Designing a nanobody against an IclR-type helix-turn-helix protein

The target is an HTH iclR-type domain-containing protein from Caulobacteraceae, and the sequence here may be just one domain of it.

Target sequence: MSVGDQALEPNEKIAAIVTAELLLRIACSMNKEFGADYNGFIVYLTILATGVGRVFRADGFDPSVDPDLVGLVNAQGISRAGVSRTTGIPKETVRRKVEDLIARGLVRESSKDGSLKPNFEAPAPNFTDHIARNTISIRRFAHELRRHAGMEF

Starting nanobody (VHH): QVQLQESGGGLVQPGGSLRLSCAASGRTSDYYMMGWFRQAPGKGREFVASILGLNGRADYTDSVKGRFTISRDNAKNTMYLQMNNLKPEDTATYYCARSYGFYLDRNESNYAHWGQGTQVTVSS

Backbone model:
């Protein structure tokens, strides 16, 4: 008897459908900034996640005493090769997308080692609106998982 | 807190093989990147290999590419490094590490948690 045969539970199938809707909502919310340039969007998200992830998951992080997230994100970035390896997007495509993101002021490159970091100090069109819409989408996602897939959070 | 424990080191002849394991305890997740670093006596710690738990994508330093294979068993919360065709220059203390997130990176400062290390000695 094969115990390893995949049989998804109904709530897992529902969760996958709800997840696809979340992904679609987020991708569409960024159309104003990225249009149908999903590679550019994914490259940007990878750079952002590297910087932000370090801040939130460092031992001793305390949001109540650390009001300058931008300062914490300045520690280390990710290389173009790192973005390519993480996402599977070809190196040449990553290079072109990074050039565009730097030109648009969304990403900056460290002069010390060439690593890439998000540029929170430059004005970014609609980022406040995007954050607000994404927060609504995340809350809706959690509600739908609880309601339709029986997941507790 | 996350604790990482390496095992599988030892003494081996050149050309031999070893398999290192890194068991994670505490709050576990296939969310994070995990990796292996090594440090030879008198030298700095260097990147060896890393793997995303999410999709199994891996990265290797050039000197081990084709000889070492990193893998992960998310059900057992364990990472492995299969080391084949070992050379004396592979002699080092090997450390497993877990990142802050789910992105492949070679910079050790992007790794939040570290094991205590396991010795690999390749001696003729």

The site includes the target's helical residues T46, A49, T50, G53, R54, R57, G82, R85 and T86, and a loop running from Q76 to S79. Numbering is sequential along each chain, with no antibody scheme. All structures and binding outcomes here are computed predictions, not measurements. Each round makes replacements in the nanobody and is compared with the baseline, the best design so far.

Round 1 combines D59->A in CDR2 with Y100->W and N110->Q in CDR3, and is predicted to impair binding. In the baseline, the binder's D59 forms a salt bridge with target R85, Y100 lies against target G53, R54, R57 and A58, and N110 hydrogen-bonds to the target's G77 backbone. Alanine cannot keep that salt bridge, but the variant has no reliable pose to show which change matters.

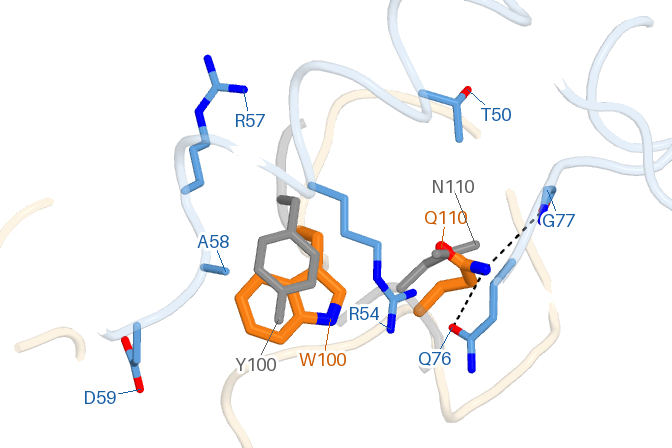
Y100->W and N110->Q near target R54, R57 and G77, with old side chains gray, new ones orange and target residues blue. In every panel, a dashed line is a polar contact in that particular model; the text counts only contacts that most of the models share.

Round 2 tries D59->S, Y100->R and S109->R, and predicted binding is reduced. The binder's S109, in CDR3, has a backbone hydrogen bond to target R54 and rests against Q76. The new pose is uncertain, but removing an acid and adding arginines plausibly suits an arginine-rich site poorly.

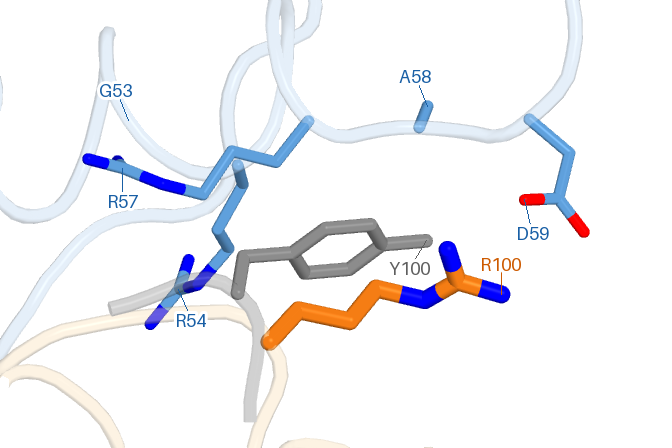
Y100->R beside target G53, R54, R57 and A58.

With R57->S, D59->I and N110->H, round 3 is less likely to bind, by the model. The binder's own R57, in CDR2, only grazes target R85, T86 and G88. Losing the D59 salt bridge again seems a likelier cost, though no dependable structure confirms it.

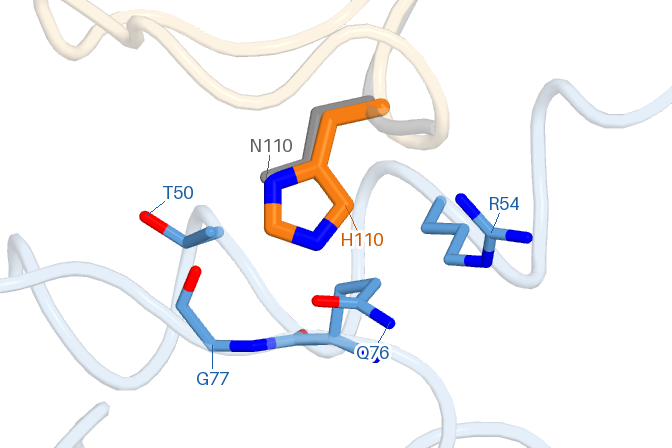
N110->H near target T50, Q76 and G77, with the variant laid onto the baseline pose.

Round 4 makes R57->W, N107->S and S109->H, and is expected to be a weaker binder. The binder's N107, in CDR3, has no lasting contact to lose. The larger rings at 57 and 109 might crowd the interface, but the model cannot place this variant with confidence.

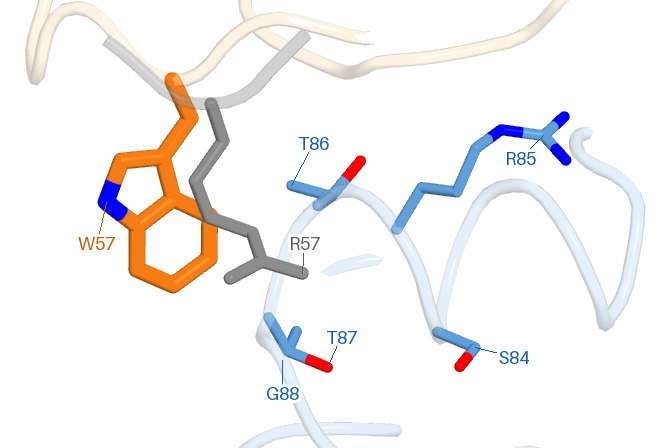
The binder's R57->W near target R85, T86 and G88.

Round 5 pairs Y100->H with Y103->F and is predicted to weaken binding. The binder's Y103, in CDR3, sits on target A49 and T50. Phenylalanine drops its hydroxyl, while histidine offers less packing surface at 100. Either could matter, and no clear pose separates them.

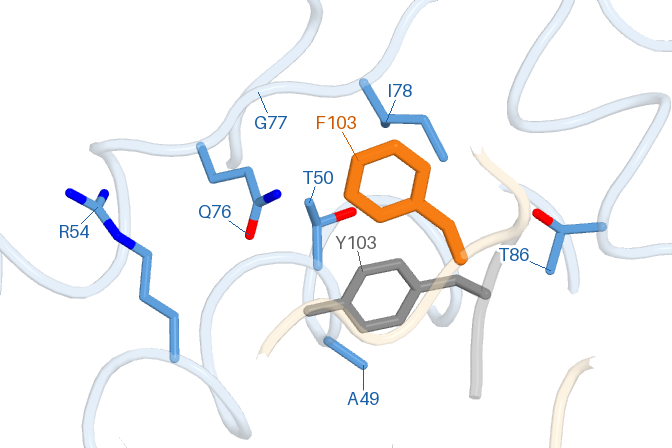
Y103->F beside target A49, T50 and I78.

Round 6 brings Y100->W, L104->Q and N110->F, and is predicted to improve binding greatly. The binder's W100 lies against target R54 and R57 and gains a backbone hydrogen bond to the latter. Q104 keeps leucine's packing on target R85 and its backbone hydrogen bond to T86. F110 trades asparagine's hydrogen bond for packing across target T50, Q76, G77 and I78. Elsewhere, the binder's D105 reaches target G82, while its Y32 leaves target R57.

Broader aromatic packing is a reasonable explanation, though no single replacement can take the credit. W100 also appears in round 1, so it does not guarantee a gain. This design becomes the baseline.

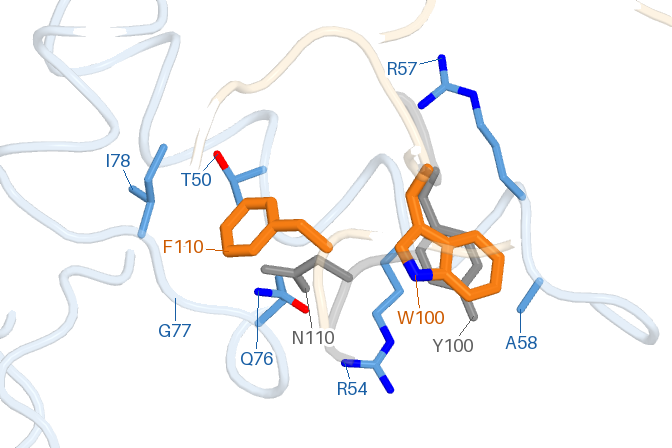
Y100->W and N110->F among target T50, R54, R57, Q76, G77 and I78.

Round 7 introduces R57->H, R106->W and S109->Q, and predicted binding is sharply reduced. In the new baseline, the binder's R57 hydrogen-bonds to the target's R85 backbone, and S109 to target Q76. R106, in CDR3, packs against target R85 despite their like charges. Removing that repulsion does not rescue this combination, which has no trustworthy pose.

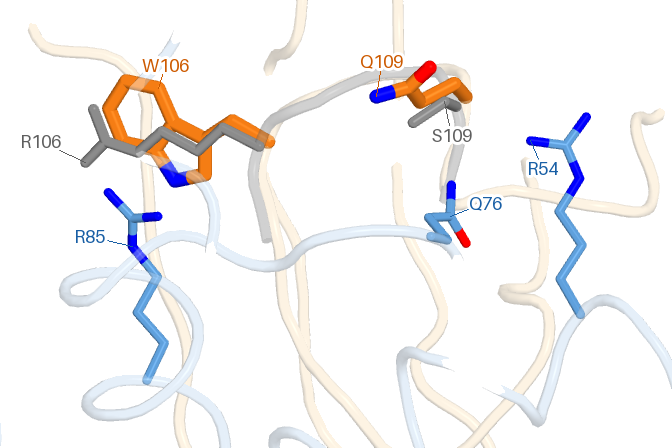
S109->Q and R106->W near target R54, Q76 and R85.

D59->Y, W100->Y and D105->Q make round 8 much less likely to bind, by the model. The binder's D105, in CDR3, hydrogen-bonds to both the side chain and backbone of target S79. The variant gives up that aspartate, the D59 salt bridge and the larger ring at 100. Its pose is unresolved, so the cost cannot be apportioned.

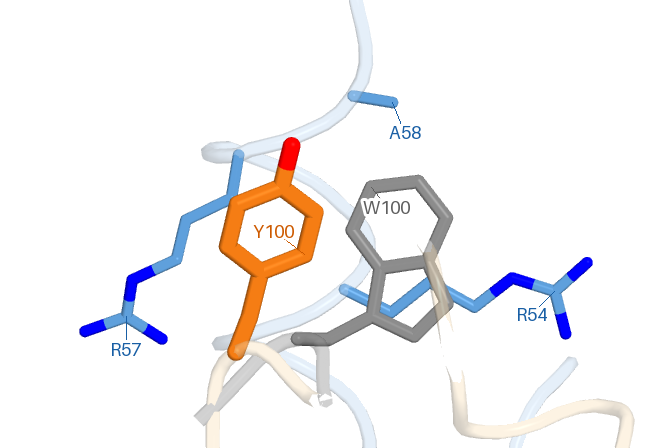
W100->Y near target R54, R57 and A58, with the variant laid onto the baseline pose.

Round 9 makes M33->T in CDR1, G53->L in CDR2 and A112->V in CDR3, and is expected to be a stronger binder. Positions 33 and 53 make no steady contact before or after, and V112 just brushes target R54. The binder's S109 regains its backbone hydrogen bond to R54. The contacts explain little, so the effect may be on loop shape. All three replacements carry forward.

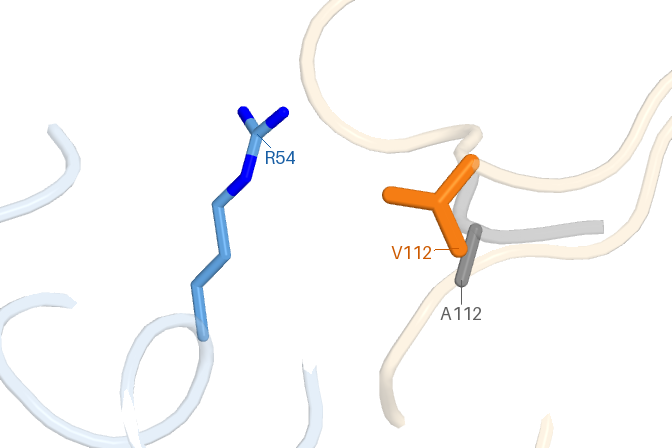
A112->V beside target R54.

Round 10 combines Y32->F in CDR1 with R57->I, and is predicted to weaken binding considerably. Neither ring at 32 holds a contact. The binder's I57 cannot make arginine's hydrogen bond to the target's R85 backbone, and R106 also stops packing on R85. That side of the interface appears to loosen, though either replacement could be responsible.

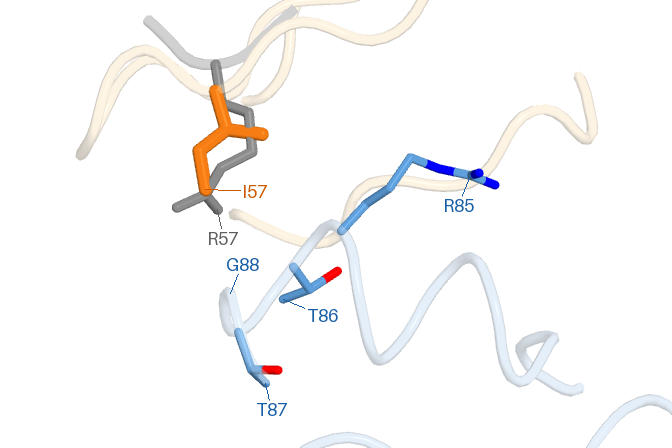
The binder's R57->I near target R85 and T86.

In round 11, L52->P, Q104->H and F110->V leave predicted binding far lower. The binder's L52, in CDR2, makes no steady contact, but proline could distort its loop. Histidine alters the residue against target R85, and valine is probably too small to span T50 through to I78 as F110 does. These are inferences, since the pose is uncertain.

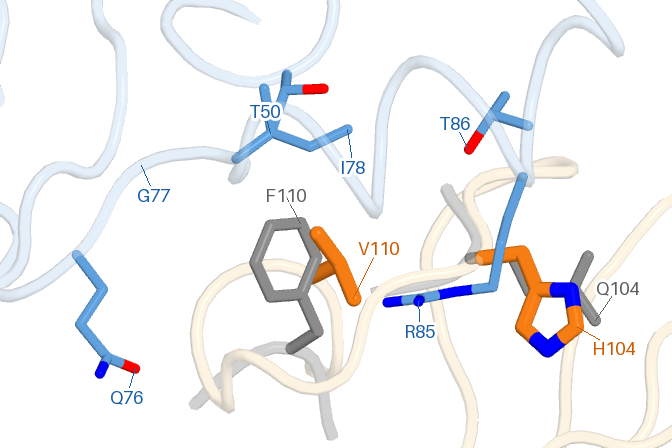
Q104->H and F110->V near target T50, I78, R85 and T86.

Round 12 tries D105->V, F110->Y and V112->A, and is expected to be a much weaker binder. Valine cannot reproduce aspartate's side-chain hydrogen bonding to target S79, tyrosine adds a hydroxyl to a ring already packed on the target, and alanine shortens the residue near R54. No convincing pose emerges to distinguish these.

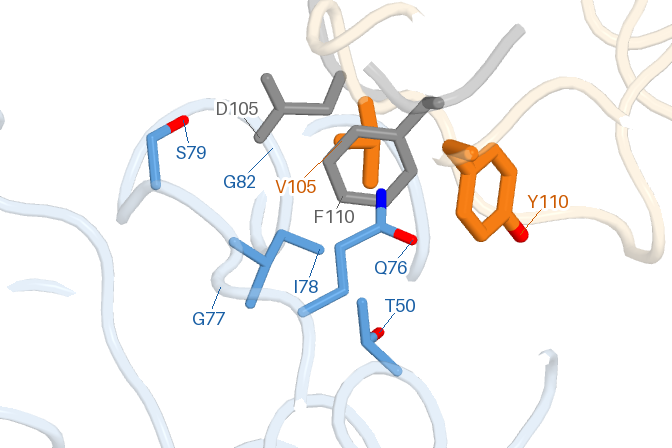
D105->V and F110->Y near target T50, I78, S79 and G82.

Round 13, with Y103->N and F110->E, is predicted to impair binding severely. The baseline's Y103 covers target T46, A49, T50 and I78, sharing T50 and I78 with F110. Smaller polar residues would probably leave this fairly nonpolar patch poorly covered, although the model settles on no pose.

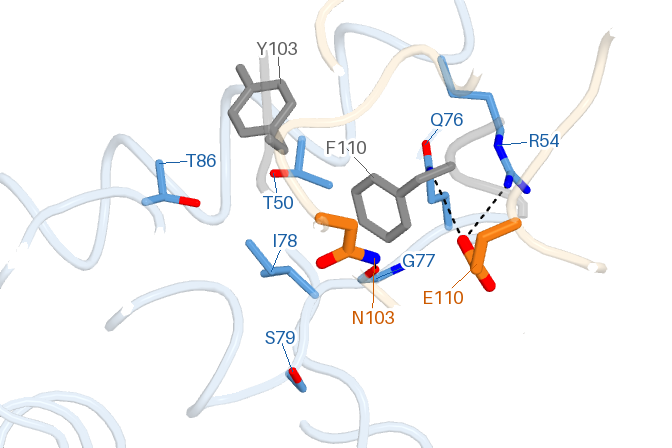
Y103->N and F110->E around target T50, Q76 and I78.

Round 14 pairs L52->N with R57->I and is predicted to strengthen binding. Neither new residue holds a target contact. The binder's R57 hydrogen bond to the R85 backbone disappears, as does one between its Y31 and target R57, so the contacts do not explain the gain. Because I57 also appears in round 10, its effect may depend on its company, and that R85 hydrogen bond is evidently dispensable in the model. N52 and I57 join the baseline.

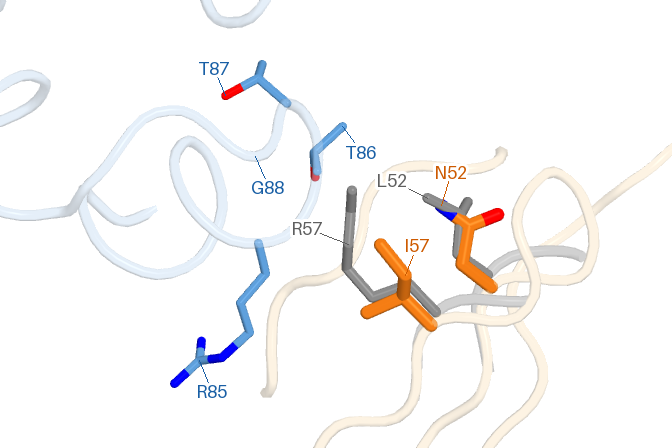
The binder's R57->I and L52->N near target R85, T86 and G88.

Round 15 restores starting residues through W100->Y, Q104->L and F110->N, and is far less likely to bind, by the model. By now the binder's W100 packs against target T50, G53, R54, R57 and Q76, and hydrogen-bonds to Q76. The variant has no reliable pose, which suggests that the round 6 set still matters after the later changes.

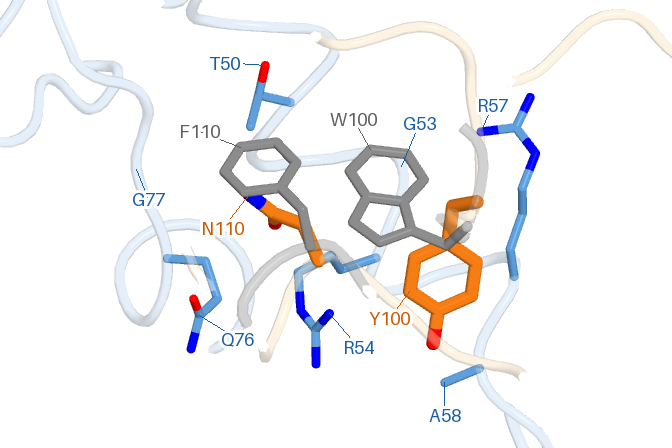
W100->Y and F110->N near target T50, R54, R57 and Q76.

Round 16 makes Y31->L in CDR1 along with W100->Y and Q104->L, and predicted binding is greatly reduced. Position 31 has no steady contact either way, and L104 keeps glutamine's contacts. Y100 covers much of tryptophan's patch and hydrogen-bonds to target T50 and R57, but loses the packing on T50 and the hydrogen bond to Q76. That modest shift only partly explains the drop, but keeping F110 is evidently not enough.

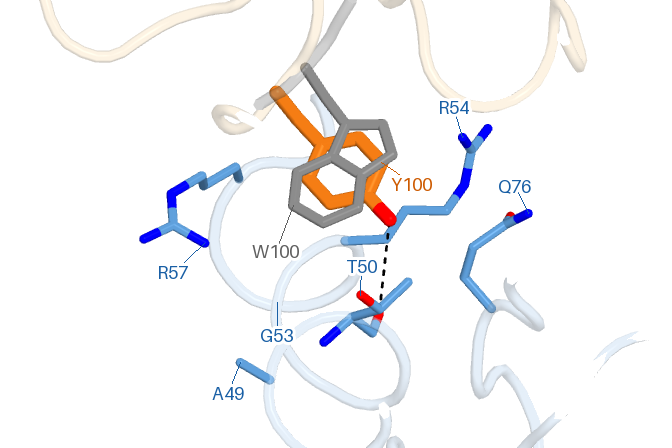
W100->Y among target T50, G53, R54, R57 and Q76.

With Y103->I, R106->A and S109->D, round 17 is expected to bind far more weakly. The binder's I103 only skims the patch tyrosine covers, and A106 hardly reaches target R85. D109 keeps the backbone hydrogen bond to target R54 but loses the one to Q76. W100, D105 and F110 also lose packing, on target T50, I78 and G77 respectively, suggesting that CDR3 as a whole sits less snugly.

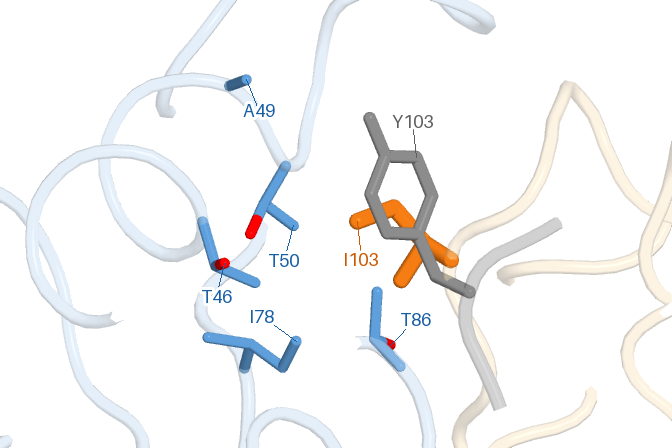
Y103->I beside target T46, A49, T50 and I78.

Round 18 combines W100->Y, F110->E and V112->A, and is predicted to impair binding heavily. The binder's Y100 now packs only on target R57 and A58, and A112 loses its light touch on R54. E110 forms a salt bridge with target R54 but gives up phenylalanine's packing. D105 gains a salt bridge with target R85, and Q104 a backbone hydrogen bond to it. The new polar contacts apparently cannot make up for the lost aromatic surface.

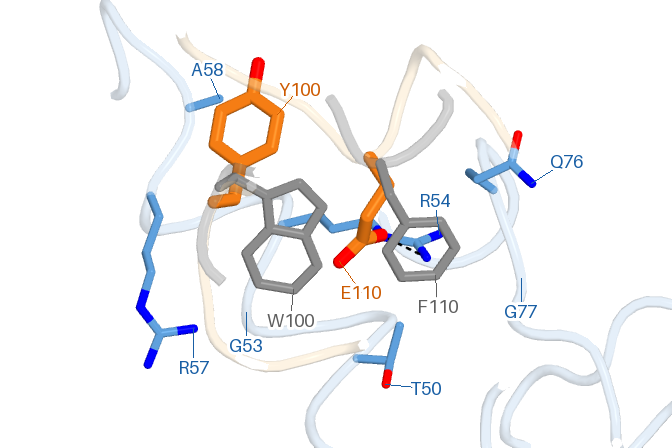
W100->Y and F110->E near target T50, R54, R57 and Q76.

The best design is the one from round 14, carrying M33->T, L52->N, G53->L, R57->I, Y100->W, L104->Q, N110->F and A112->V. Its predicted binding is far better than the starting nanobody's, with moderate confidence in the modelled interface.

Final sequence: QVQLQESGGGLVQPGGSLRLSCAASGRTSDYYTMGWFRQAPGKGREFVASINLLNGIADYTDSVKGRFTISRDNAKNTMYLQMNNLKPEDTATYYCARSWGFYQDRNESFYVHWGQGTQVTVSS

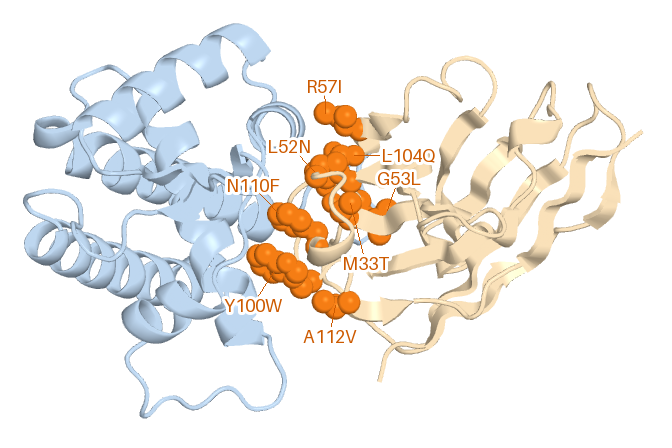
The final complex, with the target pale blue, the binder pale orange and side chains that differ from the start as orange spheres.

The predictions favor an interface carried by CDR3, with large aromatics around target T50. The binder's W100 lies along target R54 and R57, Y103 covers T46 and A49, and F110 spans T50 and the Q76 to I78 loop, while F102 rests on T86. Around these, they favor short polar residues, D105 for target S79 and S109 for R54 and Q76. Target R85 takes a salt bridge from D59 and packing from Q104 and R106.

Designs that shrink the aromatics, swap them for charged residues or remove either aspartate all fare worse in the model, so those are the changes to avoid, even when a new salt bridge is on offer. Since every round changes several residues, these preferences are better supported as a set than one by one.